# An antibody Fv against a Bacillota DUF503 protein

A tryptophan in a surface loop marks this site on a DUF503 domain-containing protein from Bacillota. The neighbouring strands offer a mixture of hydrophobic side chains, charges and backbone groups.

Target sequence: MIVYAECEYFIPTAHSLKEKRAVLQRMLTRTKQKYNVSIAEIDHQNTWQRVRLGIVTIASSREAADRELTNALHYLASNPQWEELNIWRDYV

Starting Fv: VH: EVQLVESGGGLVQPGRSLRLSCTASGFTLSITPMDWVRQAPGKGLEWVAEILIGEPEPHTEYAESVKGRFTISRDDSKSIVYLQMNSLRTEDTALYYCTRISYTKVPGGWLYDMGVWGKGTTVTVSS VL: DIQMTQSPSSVSASVGDRVTITCRASQSIISYRNWYQQKPGKAPKLLIYKTSNLHSGVPSRFSGSGSGTDFTLTISSLQPEDFASYFCQQYFRSKWTFGGGTKVEME

Backbone model:
């Protein structure tokens, strides 16, 4: 069973692409280390204060996949350097 | 003082083009996302377009109703945001507001909204 | 595919009445959600940000709540200056969307 989400964040302190990418890369690396997910920036690559991520996981049941994704999303939201703008989920 | 002044509205026939300008003052445009919002007479608010910040080119987004016909752009050196409106239709008739996306640190996170609005410029598309 | 509807489109009310305005998304989502007040001939003003937080200077008779598909603006005791139009707003998938609006009128 595959669960997919898109999430968007706002980085108020990023005033260059370098500053944005430092925040973003740290969170991507930590999330992949901690959870069984595939995650990437899917939009806003050249926008200093916006991030849009696609995140996906697979597990033997919908409940197990949804739990893993939810835990990863909670971890991403815990980052004090950005503000969560929206999350959208889909079941593939 | 933070101020947005729209100009370039007028009466035009369907199929024609107009370019709206939004002149910004009292803040640094180059680090600020900007939007256009319109309001038809007696109707509600409709978001039209947004231009973000970034290099080499800032990201833009459009409402489906205007995609392919309208283009938002910015000239940060002149502190101006533009809305180029092509292939105008009667349903494009509205008061067009320029807005600044505001963000302010507040308890529990960030206030994130359309915090500064101009007075708007009127576009009338009619035969 | 996410649609947002605002209801009612208008309401006639008297000073002192409780007024509730609802916006509904077609799917359960988490999104940044605001409420605006607009008086005739004026630009909109922010009332509520991030679902339930009063903007600076907004009277405590205004409140916001909600989660998932539904979020609401409530005016607990309508005052003469509250006759206006009200709009919900959300940021979703890189776009702003406004509700259709609710006109609050004196009956």
């Amino acid at each position: 069973m595959i669960v997919y989400a898109e999430c968007e964040y706002f980085i108020p302190t990023a005033h260059s692409l370098k500053e944005k990418r430092a925040v973003l890369q740290r969170m991507l690396t930590r999330t992949k280390q901690k959870y069984n997910v595939s995650i990437a920036e899917i939009d806003h690559q050249n926008t200093w204060q916006r991030v849009r991520l696609g995140i996906v996981t697979i597990a033997s049941s919908r409940e197990a996949a949804d739990r893993e994704l939810t835990n990863a999303l909670h971890y991403l939201a815990s980052n004090p350097q950005w503000e969560e703008l929206n999350i959208w989920r889909d079941y593939v | 003082e933070v101020q947005l002044v729209e100009s370039g509205g007028g009466l035009v026939q369907p199929g024609r083009s107009l370019r709206l300008s939004c002149t910004a003052s009292g803040f640094t445009l180059s680090i600020t996302p900007m939007d256009w919002v319109r309001q038809a007479p007696g109707k509600g608010l409709e978001w039209v377009a947004e231009i973000l910040i970034g290099e080499p080119e800032p990201h833009t987004e459009y409402a489906e109703s205007v995609k392919g016909r309208f283009t938002i752009s910015r000239d940060d050196s002149k502190s101006i945001v533009y809305l180029q409106m092509n292939s105008l239709r009667t349903e494009d008739t509205a008061l067009y507001y320029c807005t600044r996306i505001s963000y302010t640190k507040v308890p529990g996170g960030w206030l994130y909204d359309m915090g500064v609005w101009g007075k708007g410029t009127t576009v009338t598309v009619s035969s | 595919d996410i649609q947002m509807t605002q209801s009612p489109s208008s309401v006639s009310a008297s000073v002192g009445d409780r007024v509730t305005i609802t916006c509904r998304a077609s799917q359960s989502i988490i999104s940044y959600r605001n409420w605006y007040q607009q008086k005739p001939g004026k630009a909109p003003k922010l009332l509520i940000y991030k679902t339930s937080n009063l903007h600076s200077g907004v009277p405590s008779r205004f409140s916001g709540s909600g989660s998932g598909t539904d979020f609401t603006l409530t005016i607990s005791s309508l005052q003469p200056e509250d006759f206006a139009s009200y709009f919900c707003q959300q940021y979703f998938r890189s776009k702003w969307t406004f509700g259709g609006g609710t006109k609050v009128e004196m009956e």

All structures and effects here are computed rather than measured, each effect resting on how a predicted interface scores. Binder residues carry H: or L: for the heavy or light chain, numbered sequentially along each; residues without a prefix belong to the target.

Initially, CDR-H2 lies against the loop bearing W48, and CDR-H3 covers F10 and P12. CDR-L1 pairs with the backbone of L85 and I87, while CDR-L3 reaches E8, H44 and W88. Each variant is compared with the template, the best design up to that point.

## L:I29P

Proline at L:29 in CDR-L1 is predicted to be deleterious. The isoleucine only grazes I87 and W88, and proline is similarly peripheral at N86 and I87. Elsewhere, H:E50 gains a salt bridge with R50, but the L:R93 backbone loses its hydrogen bond to E8. Proline may strain the segment that pairs with the target strand.

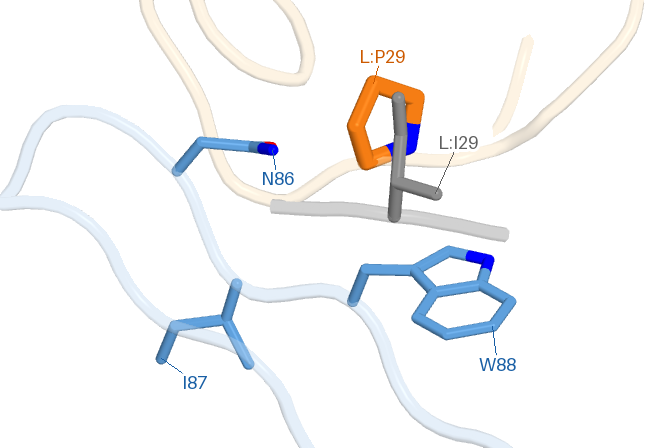
L:I29P, with the old side chain gray, the new one orange, and target residues N86, I87 and W88 blue. These views use one predicted model apiece and draw its polar contacts as dashes; the discussion ignores those that don't recur across predictions.

## H:G54E + L:Y91R + L:R93A

Together, these mutations are predicted to be strongly deleterious. In the template, H:G54 skims W48, L:Y91 rests on L85, and L:R93 forms a salt bridge with E6 and lies against W88. The variant cannot be placed reliably, so its contacts are unknown. An arginine at L:91 might be repelled by R50, but no single mutation can be blamed.

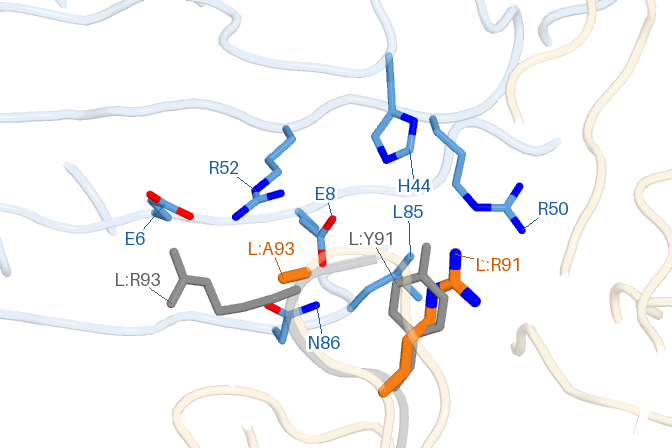
L:Y91R and L:R93A laid onto the template's pose, near E6, E8, R50, R52 and L85.

## H:Y112I

Isoleucine in place of H:Y112 in CDR-H3 is predicted to be strongly beneficial. The tyrosine contacts F10, R50 and L85 and hydrogen-bonds to R50, whereas isoleucine sits against F10 and E83. H:E50 now forms a salt bridge with R50, and H:I53 trades its Q49 contact for a backbone hydrogen bond with W48. The smaller side chain probably keeps F10 covered while freeing R50 for a charged partner. This variant becomes the template.

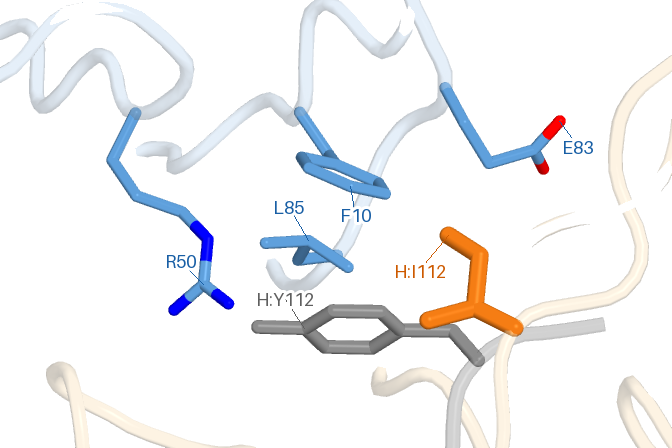
H:Y112I with F10, R50, E83 and L85.

## H:L52Y + L:I29W + L:Y91D

This combination is predicted to be neutral and is not retained. H:Y52 adds H44 to the leucine's contacts with T47 and R50, and L:W29 stays peripheral. L:Y91, which in this template hydrogen-bonds to R50 and rests on L85, gives way to an aspartate that pairs with R50 but lies near the like-charged E8. The H:E50 salt bridge disappears, so gains and losses may cancel.

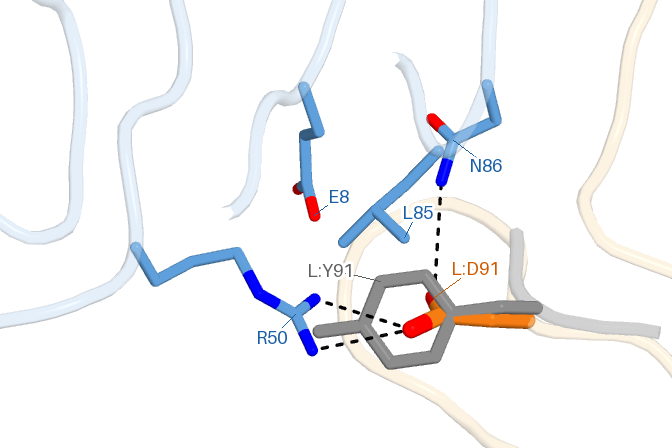
L:Y91D among E8, R50, L85 and N86.

## L:S94T

A deleterious effect is predicted for threonine at L:94 in CDR-L3. The serine side chain hydrogen-bonds to E8 and H44. Threonine preserves the backbone bond to E8 but merely leans on H44. Its extra methyl group plausibly turns the hydroxyl away from these partners, a reminder that similar side chains need not be interchangeable.

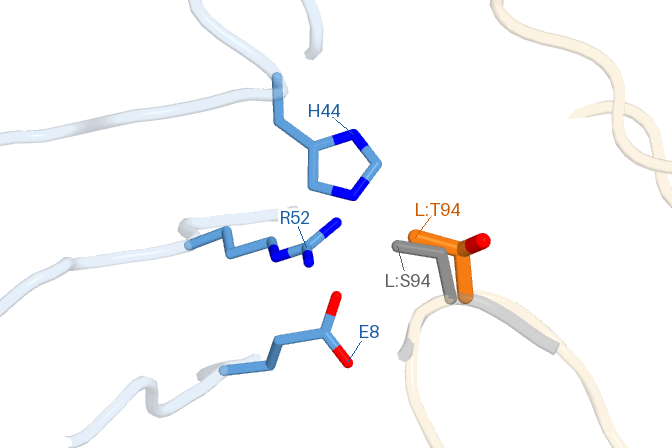
L:S94T beside E8, H44 and R52.

## L:R93Q

Glutamine at the neighbouring L:93 is predicted to be neutral, and the arginine stays. The mutation removes both a salt bridge with E6 and a close approach to the positive R52, while the backbone bond to E8 persists. Lost attraction and relieved repulsion may balance.

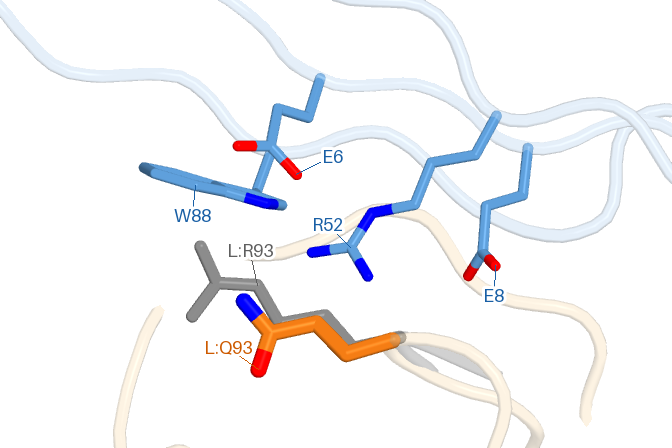
L:R93Q with E6, E8, R52 and W88.

## H:G109E + L:K50N + L:Y91L

The prediction for this set is strongly deleterious. No dependable model of the complex emerges, leaving only the template to reason from. There, H:G109 brushes E83, L:K50 forms a salt bridge with it, and L:Y91 hydrogen-bonds to R50. Adding an acid near E83, removing its counter-charge and losing the tyrosine could each contribute.

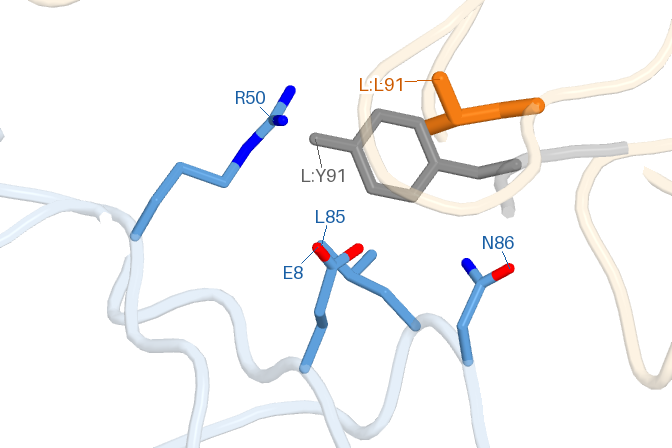
L:Y91L shown with E8, R50, L85 and N86.

## H:I53P

Proline at H:53 in CDR-H2 is predicted to be beneficial. Like isoleucine, it lies against W48 and shares a backbone hydrogen bond with it. The gains are nearby: the H:I31 backbone bonds to Q49, H:E55 bonds to the L17 backbone, and H:H59 meets T47. The ring may hold the loop in a shape that suits the target. The mutation joins the template.

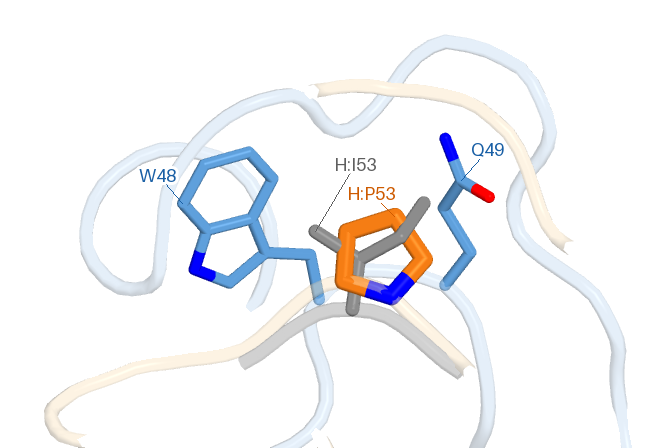
H:I53P next to W48 and Q49.

## H:P33I

Replacing H:P33 in CDR-H1 with isoleucine is predicted to be neutral. Proline makes glancing contact with Q49 and R50, while isoleucine reaches F10. The H:I31 backbone bond to Q49 is lost, perhaps offsetting the added hydrophobic contact. The template keeps its proline.

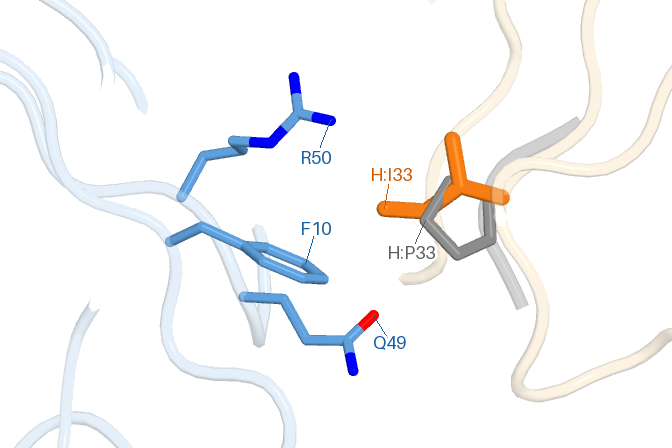
H:P33I with F10, Q49 and R50.

## H:G108D

Aspartate at H:108 in CDR-H3 has a neutral predicted effect, leaving the template unchanged. Neither residue makes lasting contact with the target, so the new charge presumably has little to attract or repel there.

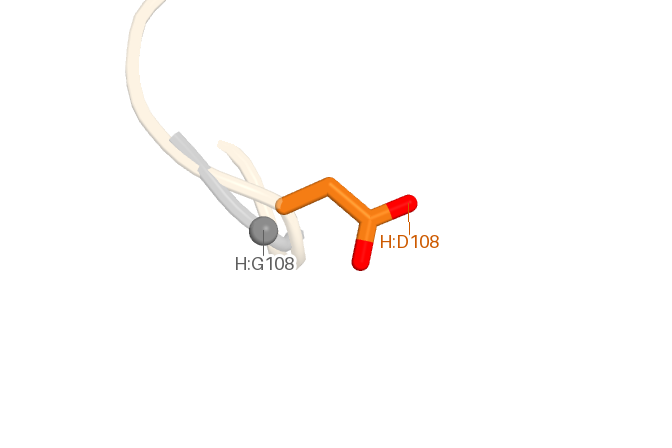
H:G108D, with no target residue close enough to be drawn.

## L:I29V

Shortening L:I29 to valine is predicted to be neutral, and the template again stands. Both side chains only graze I87 and W88. Unlike proline, valine retains the backbone NH and has much the same conformational preferences as isoleucine, which may explain why it is tolerated.

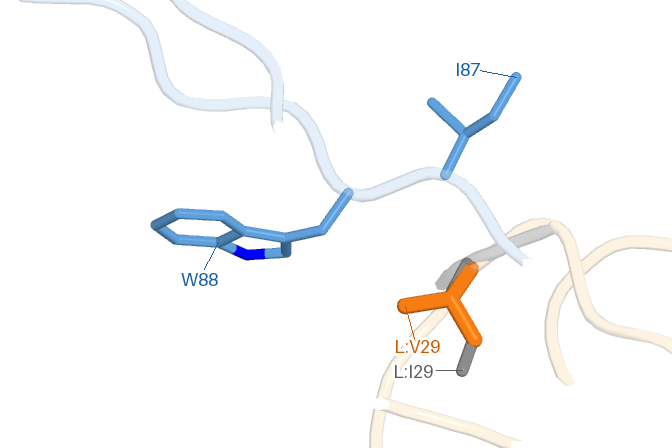
L:I29V beside I87 and W88.

## H:P53Y

Tyrosine at H:53 is predicted to be deleterious. It contacts W48 and Q49 and hydrogen-bonds to the A14 backbone, but its own backbone bonds to Q49 instead of W48. H:I31 loses its bond to Q49, and H:E55 parts from L17. The bonds that arrived with proline thus leave with it, suggesting that loop shape matters more here than side-chain size.

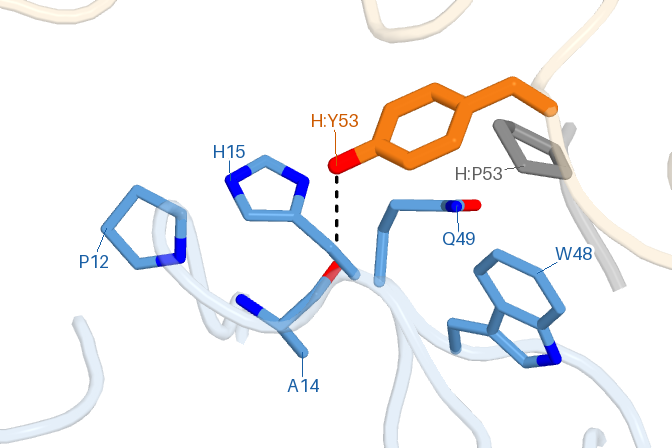
H:P53Y among P12, A14, H15, W48 and Q49.

## H:W110S

Exchanging H:W110 in CDR-H3 for serine is predicted to be neutral. Packing against P12 and T13 vanishes with the indole, while the contact and backbone hydrogen bond with E83 survive. The large ring apparently contributes less than its footprint suggests. The serine is not carried forward.

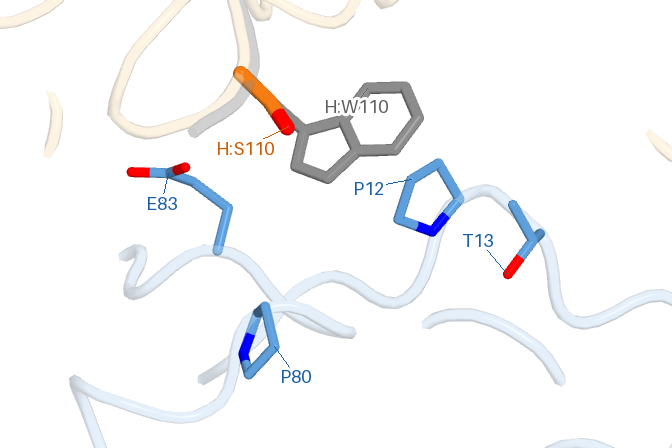
H:W110S with P12, T13, P80 and E83.

## H:E55D

A neutral outcome is predicted for aspartate at H:55 in CDR-H2. The shorter acid no longer bonds to the L17 backbone, but it still nestles against L17 and W48 and keeps its hydrogen bonds with N46 and W48. These interactions seem sufficient. Glutamate remains in the template.

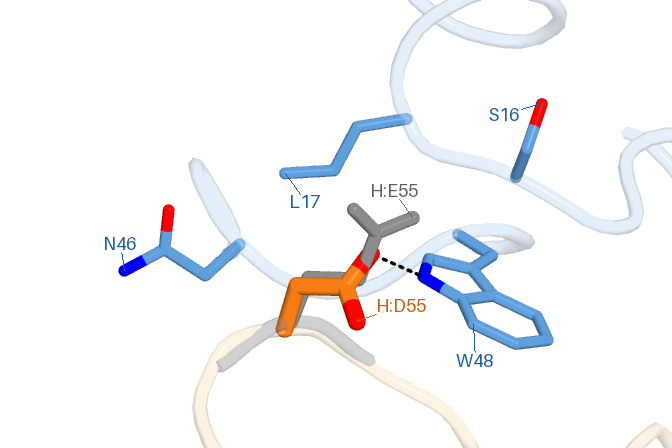
H:E55D near S16, L17, N46 and W48.

## H:I101L + H:G108D + L:I29V

Jointly, these mutations are predicted to be beneficial, and all three enter the template. In CDR-H3, H:L101 lightly touches F10 and R50, where isoleucine had no stable contact. H:D108 stays clear of the target and L:V29 remains marginal.

Elsewhere, H:P33 settles on F10, H:H59 bonds to H44 and the L:I30 backbone bonds to N86, while CDR-L3 gives up some contacts with N86 and E8. H:G108D and L:I29V are each neutral alone, but H:I101L is not tested separately, so its effect cannot be distinguished from cooperation among the three.

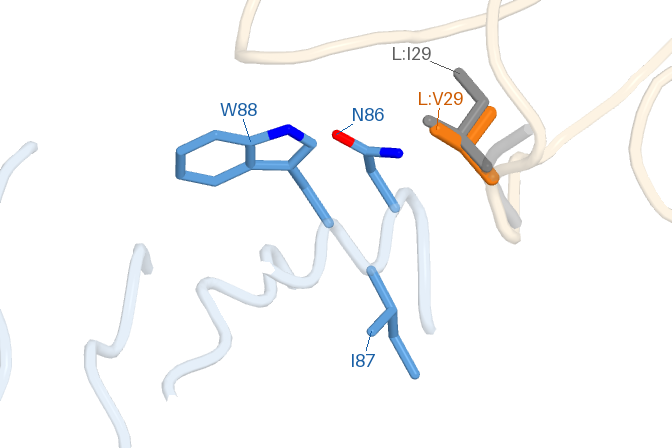
L:I29V with N86, I87 and W88.

## H:P33I on the updated template

In this background, isoleucine at H:33 is again predicted to be neutral and is set aside. Proline now contacts both F10 and Q49, so isoleucine on F10 probably adds little. H:Y103 gains a hydrogen bond to Q49 as H:I31 loses its own, which may be an even exchange.

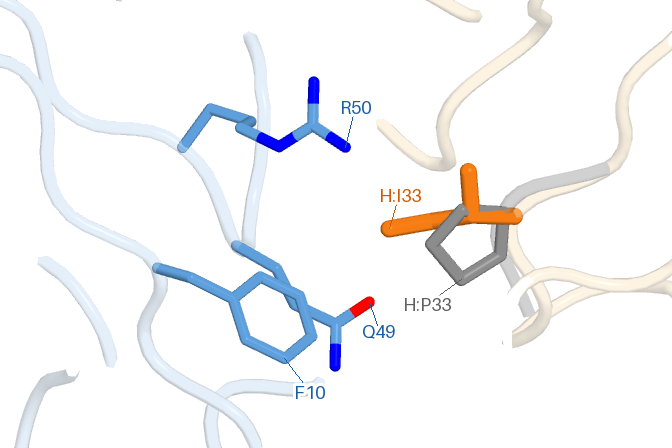
H:P33I beside F10, Q49 and R50.

## H:E55D on the updated template

The predicted effect of aspartate at H:55 remains neutral, and glutamate is kept. As before, the bond to the L17 backbone goes, while the packing and the bonds with N46 and W48 hold. Either acid appears to fit this loop.

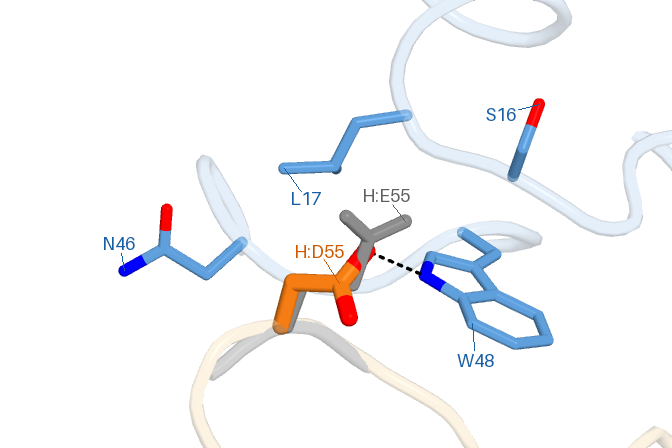
H:E55D with S16, L17, N46 and W48.

## H:S30G

Glycine at H:30 in CDR-H1 is predicted to be neutral and is not adopted. Serine and glycine alike only brush W48, so the hydroxyl seems to play little part in recognition.

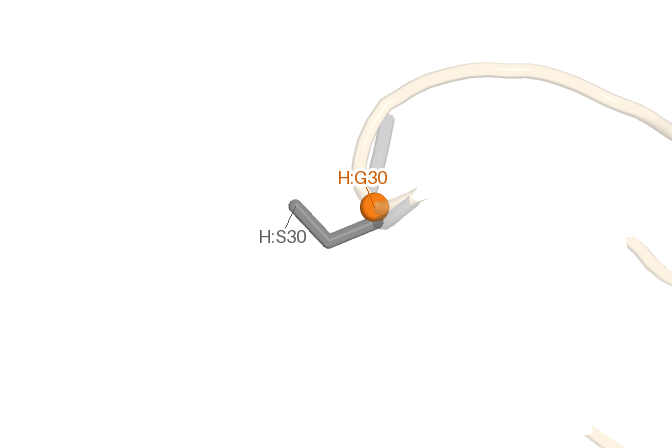
H:S30G, drawn without any target residue.

## The final design

The best design overall carries H:I53P + H:I101L + H:G108D + H:Y112I + L:I29V. Its interface is modelled with confidence and is predicted to be far better than that of the starting Fv.

Final Fv: VH: EVQLVESGGGLVQPGRSLRLSCTASGFTLSITPMDWVRQAPGKGLEWVAEILPGEPEPHTEYAESVKGRFTISRDDSKSIVYLQMNSLRTEDTALYYCTRLSYTKVPDGWLIDMGVWGKGTTVTVSS VL: DIQMTQSPSSVSASVGDRVTITCRASQSVISYRNWYQQKPGKAPKLLIYKTSNLHSGVPSRFSGSGSGTDFTLTISSLQPEDFASYFCQQYFRSKWTFGGGTKVEME

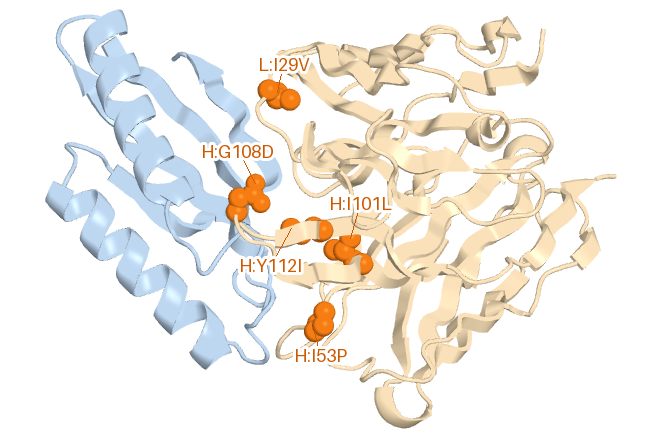
The whole final complex, with the target pale blue, the binder pale orange and the side chains that differ from the start as orange spheres.

## What this target wants from a binder

Around F10 and R50, the predictions favor aliphatic isoleucine over tyrosine at H:112, with the acid H:E50 pairing with R50. At the W48 loop, they favor proline at H:53 over isoleucine or tyrosine, and accept either acid at H:55.

In the preferred models, L:I30 and L:Y32 pair with the backbone of I87 and L85, and a small hydroxyl side chain at L:94 bonds to E8 and H44. These models also keep L:K50 opposite E83 and L:Y91 between R50 and L85, although both positions are probed only in combinations. H:30, H:33, H:108, H:110 and L:93 tolerate the single mutations tried.

The predictions argue against proline at L:29, threonine at L:94, and combinations that replace L:Y91 while adding a heavy-chain glutamate and removing a light-chain salt bridge. Overall, they favor well-placed backbone hydrogen bonds and matched charges over added bulk.